Engineer: How does an antibody grip a site that mixes greasy side chains, charges and exposed backbone? The target is a DUF2794 domain-containing protein from Alphaproteobacteria.

Target: MKKLKLIINNDKRNFTKNTFFVKKEMQTILNLYAKMVSSGQWKDYGLSIGPKEVSFDFYQRSSDKPVYKILKNFSPKHDNEKFLLKDKNGFIIERSSNLNLLIKKRNWLKLKTVG

Starting Fv: VH: EVQLVESGGGLVQPGGSLRLSCAASGFDVEFFSMNWVRQAPGKGLEWVGEITPKVKGGTTHYAESVKGRFTISRDDSKNSLYLQMNSLKTEDTAVYYCARIPTPRGGFGGVNLRDAPWGQGTTVTVSS VL: DIVMTQTPLSLSVTPGQPASISCKSSQSVLYGNRHTYLNWVLQKPGQSPQRLIYEVSNRSSGVPDRFSGSGSGTDFTLKISRVEAEDVGVYYCMQSYGNPTFGQGTKLEIK

Predicted structure:
């Protein structure tokens, strides 16, 4: 009987030490979030945790799709794909091995409503 | 791997106090809604309370049956969640679990979580 | 608080046969027209609870595809296409739209 997998969480063993944003990364992303909320462009955020990646999803309205996602890839094919910025259609619009550089590539406060 | 481990359960007399701990590993508790859930002997699951992420204000919410007697707190430096239980009653006798349960007030991120850890539980017995 | 009502409260199933558990919420658990905070939790004998299904129909890590969730509005269903001996335990529907609340539980036994 091979049904032991219901009670075994062995899929998680392949997450080494980097299965989420580290604290500094969280603080960096939440600082961006705070700026964008104070400018009136964003209303809320969500977190998604998958087996291969984790993302911060940013919402202009809670009833809509996220307008942006910042994603951390646990096993990137290339180092510059460790962090990705995606738009509401899922297209990668920035990538970097460094989260601060990913965020600095855009002038967030000059952005108008995306759309 | 994501894990939660409860401790601090024991035998206590009615009117007494007890503090439960929940140590988290594999994630930082300050970024998620964390919950206490209990199960009285032979009964179903009953939610006890929630603490929201720090970025959402770290607000606490309680079931009516424990409001005013129980306090949830978090220590980010120890990556731990606590349940302070005061004025304990015999009906508080239960196994107490900590769990990461996504809620809207904790920020939508939990909707797509594939991992939803529950601890193994710690037993609280309130008896004279 | 949102009341979750499960039916049946007990099931006795021959191995290999299907099982179905119904859950009704006293109000909608859909947030923002996109996210339905409806979960299924299994507690096996002598074990802590573990989440099986999140957002109505998504299986948690390691959950076999014989488990499926469905539903909309206030009516939700968990199905097991072919029950196996290790599926015994108590199944709870749980909403986390508001203060989390659980159904009464459905005890699944092997016949």

Analyst: It must cover the greasy parts without stranding polar groups. All structures and binding changes here are computed, not measured. Numbering runs sequentially along each chain, and each variant modifies the best design so far, the template.

Engineer: VH R100 has no stable contact, and VL N33 grazes target S63. Does R100S with N33R enhance binding?

Analyst: No, predicted binding is about the same, so the template stands. Neither new residue adds contact. The pose shifts, and gains and losses elsewhere may cancel.

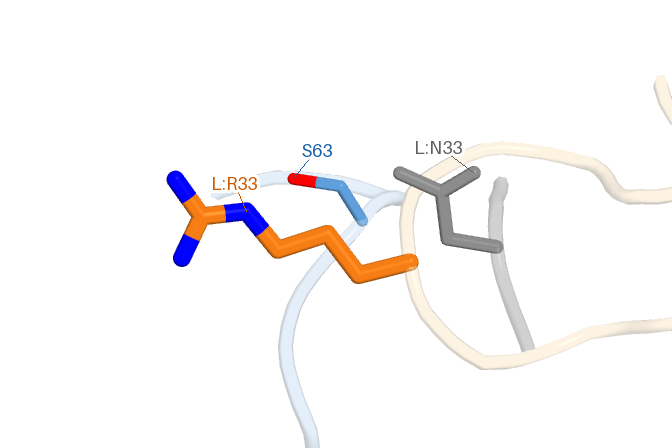
VL N33R near target S63, with the old side chain gray, the new orange and the target blue. Dashes in these pictures mark polar contacts in a single prediction; the text counts only contacts that most of the models share.

Engineer: VH F32 rests on target F20, and VH L113 on target I49. F32Q with L113M would impair recognition. True?

Analyst: True, predicted recognition falls sharply. No reliable pose emerges. Lost hydrophobic packing is plausible, though neither swap is isolated.

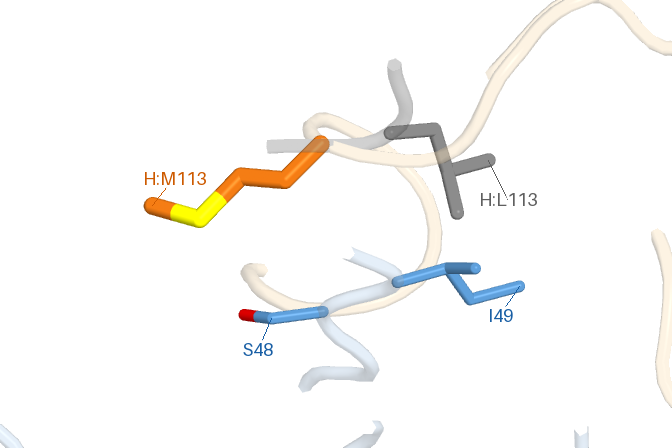
VH L113M near target S48 and I49, overlaid on the template's pose.

Engineer: VH E30 forms a salt bridge with target K23. VH P53 and G107 brush target Y45, the glycine also G46. Keep or drop E30D, P53F and G107H?

Analyst: Drop them; modelled binding suffers badly. The pose is uncertain, but two new rings may crowd the target strand.

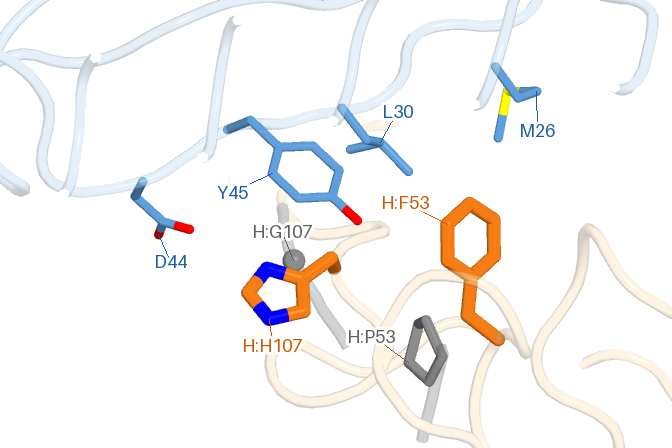
VH G107H and P53F with target M26, L30, D44 and Y45.

Engineer: VH E30 pairs with target K23, VH V55 meets target L30, and VL R34 contacts target D64 and K65. Do E30Y, V55Y and R34S enhance binding?

Analyst: No, predicted binding is far weaker. There is no dependable pose; disturbing three contact points together may be too much.

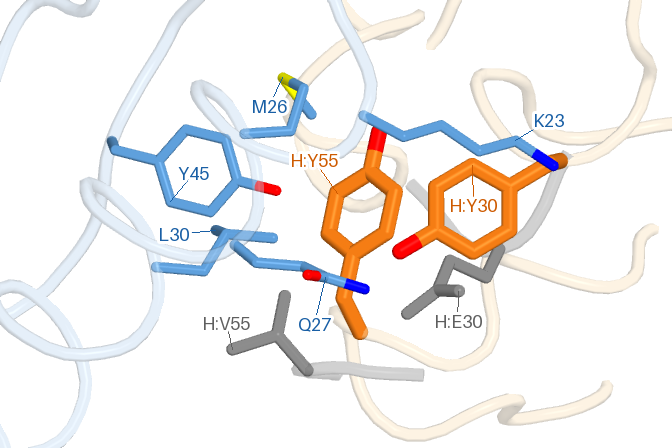
VH V55Y and E30Y with target K23, M26, Q27, L30 and Y45.

Engineer: In CDR-H3, VH F108 skims target Y45 and L47, VH N112 skims target I49, and VH D115 has no lasting contact. F108G, N112W and D115Q would impair recognition. True?

Analyst: Not true; predicted recognition improves, and this becomes the template. VH G108 grazes target Y45 and G46, VH W112 grazes target L47 and I49, and VH Q115 stays free. Such light contacts explain little, though glycine may help the loop settle into the shifted pose.

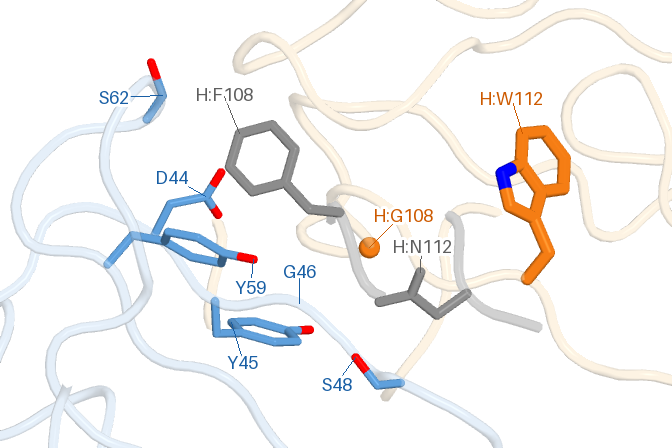
VH F108G and N112W with target residues including Y45, G46 and S48.

Engineer: VH D28 now forms a salt bridge with target K23, while VH F31 lies against K23, M26, Q27 and L30 of the target helix. Keep or drop D28G with F31N?

Analyst: Drop it; expected binding suffers greatly. No trustworthy pose results, probably because a charge pair and a broad aromatic contact vanish together.

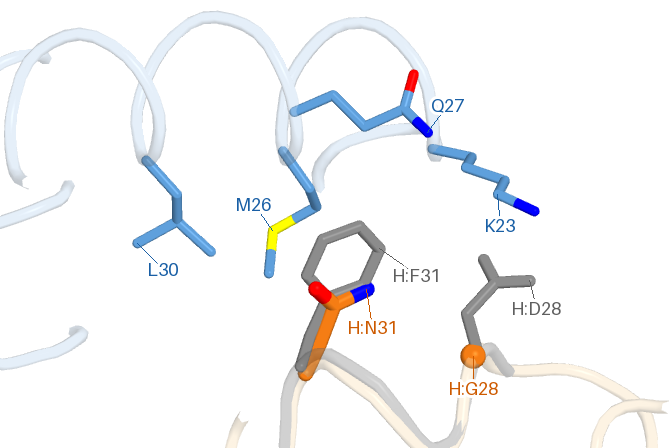
VH F31N and D28G on the template's pose, with target K23, M26, Q27 and L30.

Engineer: VL Y31 hydrogen-bonds to target D44 and leans on target S62. Does Y31F enhance binding?

Analyst: No, it greatly reduces predicted binding. The ring still meets target S62, but the hydrogen bond goes, the pose shifts and VH L113 leaves target F20. Only a hydroxyl is removed, so that group appears important.

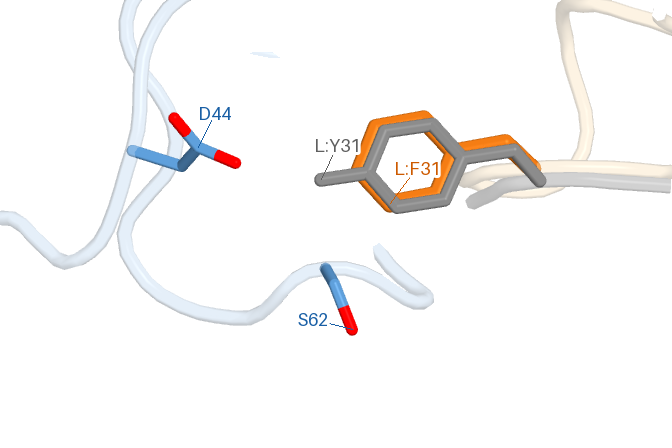
VL Y31F with target D44 and S62, the template overlaid on the new pose.

Engineer: VH E30 grazes target K23 and Q27, VH F31 covers that helix, and VL R34 hydrogen-bonds to target Y59. E30W, F31W and R34W would impair recognition. True?

Analyst: True, and severely, in the prediction. All three rings find packing, with VH W31 reaching target F20, L47 and F56. But the pose shifts and VH D28 loses its salt bridge, so added bulk may displace better interactions.

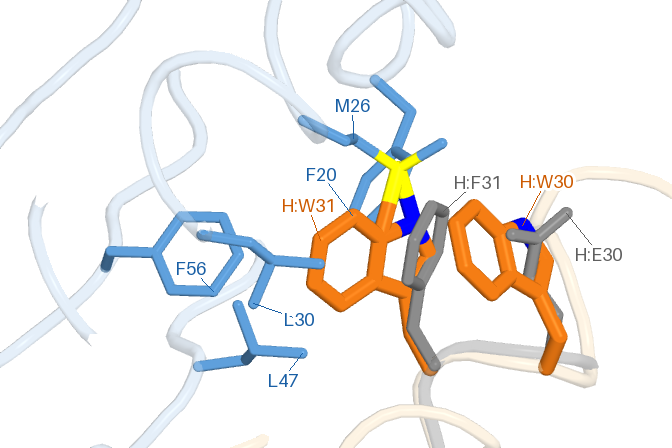
VH F31W and E30W with target F20, M26, L30, L47 and F56, the template overlaid on the new pose.

Engineer: VL G32 brushes target S62 and S63, and VL N33 has no regular partner. Keep or drop G32L with N33D?

Analyst: Drop it; computed binding is far worse. The pose is unresolved. Leucine may crowd the loop, or aspartate may repel target D64.

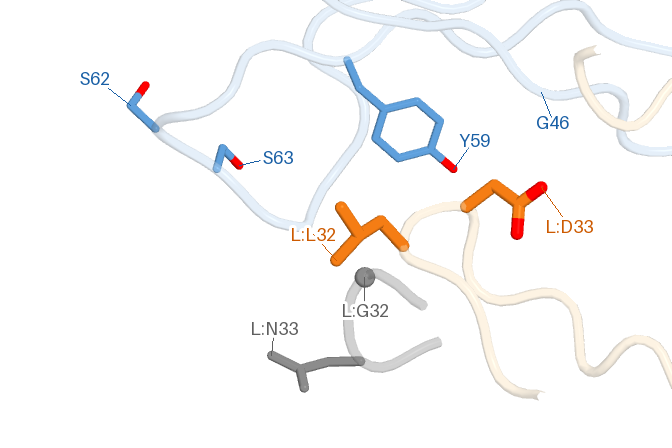
VL G32L and N33D with target G46, Y59, S62 and S63.

Engineer: VH R114 only skims target T19. Does R114P enhance binding?

Analyst: Yes, predicted binding improves, and the swap joins the template. Proline nestles against target F15 and I49. Its nonpolar ring probably suits them better than a charge does, and may stiffen CDR-H3.

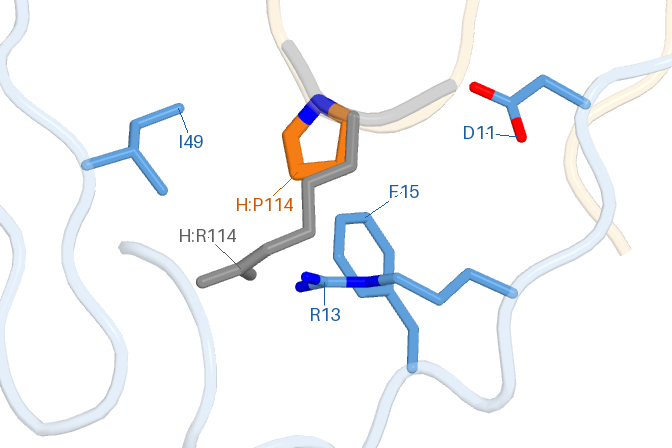
VH R114P with target D11, R13, F15 and I49, the earlier template overlaid on the new pose.

Engineer: VH G58, in CDR-H2, makes no persistent contact. G58S would impair recognition. True?

Analyst: Not true; modelled recognition stays about level, and the template is unchanged. Serine also finds no partner, which may explain the tolerance, although VL Y31 loses its packing against target S62.

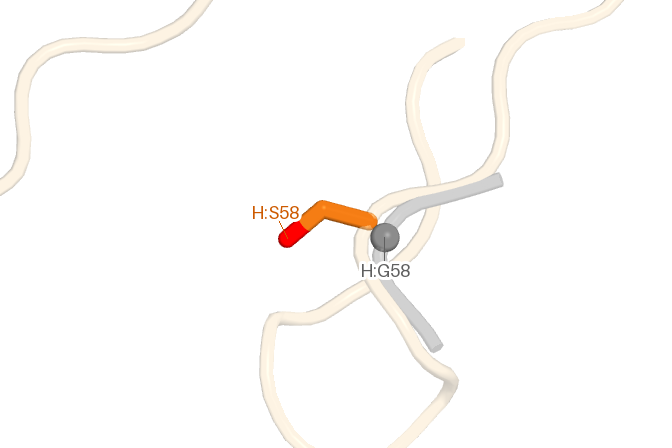
VH G58S, with no target residue close enough to draw.

Engineer: VH W112 grazes target I49, and VL G32 target S62 and S63. Keep or drop W112N with G32R?

Analyst: Drop it; predicted binding suffers heavily. VH N112 meets target S48, VL R32 merely brushes the target loop, and the shifted pose costs VH K56 its hydrogen bond to target Y33. Either swap could be responsible.

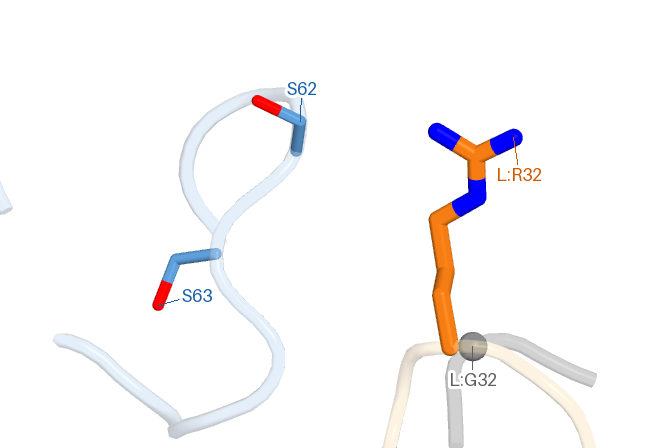
VL G32R near target S62 and S63.

Engineer: VH G107 skims target D44 and Y45, while VL R34 hydrogen-bonds to target Y59 and the S62 backbone. Does G107A with R34W enhance binding?

Analyst: Yes, modelled binding improves, making this the template. VH A107 presses on target Y45, and VL W34 on target Y59, D64 and K65. The pose shifts, and VL N33 bonds to the backbone of target S63. Extra packing may help, though neither swap earns sole credit. This also suggests the triple tryptophan variant suffers from its VH swaps or its different context.

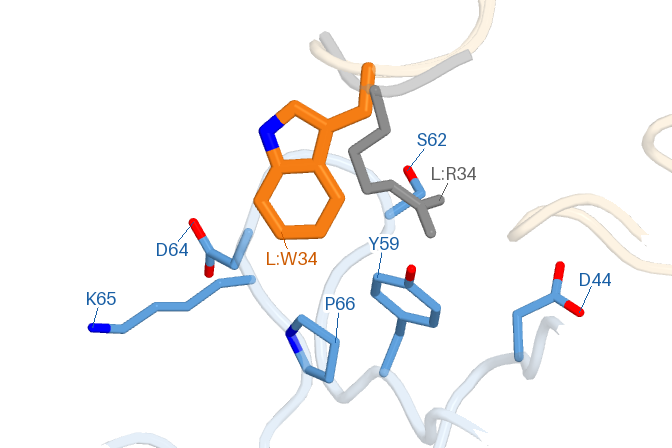
VL R34W with target residues including Y59, D64 and K65.

Engineer: VH D28 pairs with target K23, the VH G108 backbone bonds to target D44, and VL L30 has no stable contact. D28Y, G108F and L30V would impair recognition. True?

Analyst: True, predicted recognition is much poorer. VH Y28 meets target R13 and K23, and VH F108 gains packing and a backbone bond to target Y45. These apparently cannot repay losing the salt bridge and VH G109's own bond to that tyrosine.

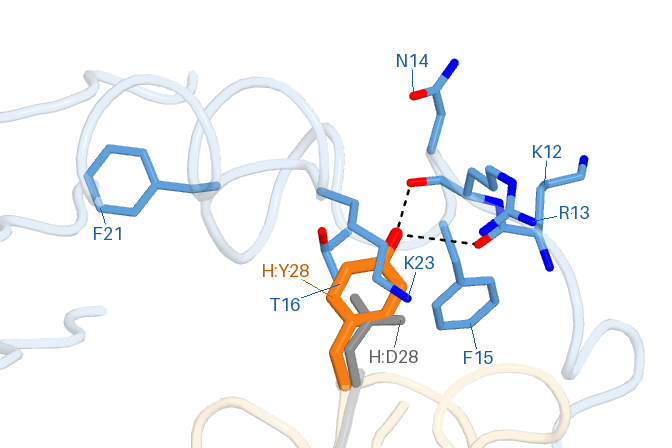
VH D28Y with target residues including R13 and K23, the template overlaid on the new pose.

Engineer: VH F31 covers the target helix, VH L113 contacts target F20 and I49, and VL N33 bonds to target S63. Keep or drop F31P, L113Y and N33D?

Analyst: Drop them; expected binding suffers. VH P31 moves toward target F20, L47 and F56, VH Y113 retains only target I49, and VL D33 loses the bond. CDR-H3 also loses two backbone hydrogen bonds, suggesting a poorer fit.

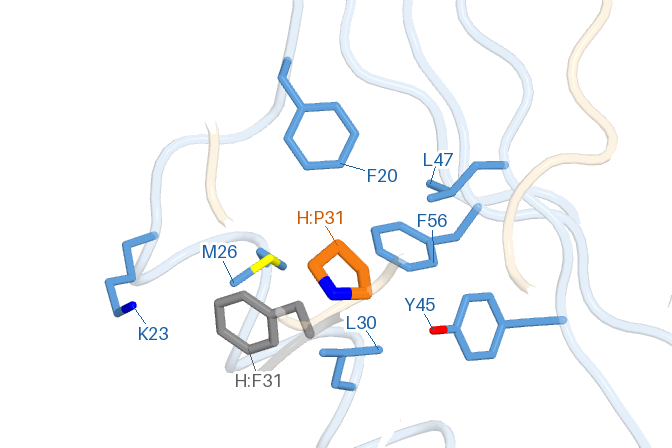
VH F31P with target residues including F20, M26, L47 and F56.

Engineer: Which design comes out best?

Analyst: The one carrying VH G107A, F108G, N112W, R114P and D115Q, plus VL R34W. Its predicted binding is far better than the start's, with a confidently modelled interface.

Sequence: VH: EVQLVESGGGLVQPGGSLRLSCAASGFDVEFFSMNWVRQAPGKGLEWVGEITPKVKGGTTHYAESVKGRFTISRDDSKNSLYLQMNSLKTEDTAVYYCARIPTPRGAGGGVWLPQAPWGQGTTVTVSS VL: DIVMTQTPLSLSVTPGQPASISCKSSQSVLYGNWHTYLNWVLQKPGQSPQRLIYEVSNRSSGVPDRFSGSGSGTDFTLKISRVEAEDVGVYYCMQSYGNPTFGQGTKLEIK

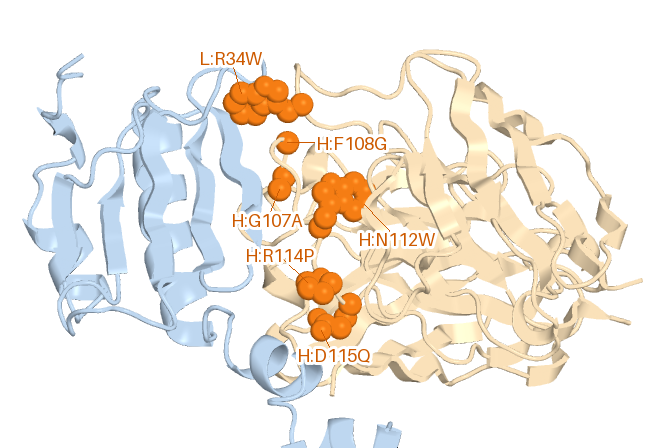
The final complex, target pale blue and binder pale orange, with side chains that differ from the start as orange spheres.

Engineer: What does this target want from a binder?

Analyst: Along the target helix, the predictions favor acidic VH D28 and E30 for target K23, with aromatic VH F31 and compact VH V55 around target L30. Along the strand, they favor positive VH K56 for target D44, small VH A107 against target Y45, and glycines at VH 108 to 110 making backbone hydrogen bonds. Nonpolar VH V111, L113 and P114 together cover target L47, F20 and I49.

At the target loop, they favor VL N33's hydrogen bond, VL W34's broad ring and tyrosine at VL 31, although its bond to target D44 is not evident in the final model. They argue against removing that hydroxyl, stripping the helix contacts, or adding bulk at VH 108 or VL 32, though the last two cautions rest on combined swaps.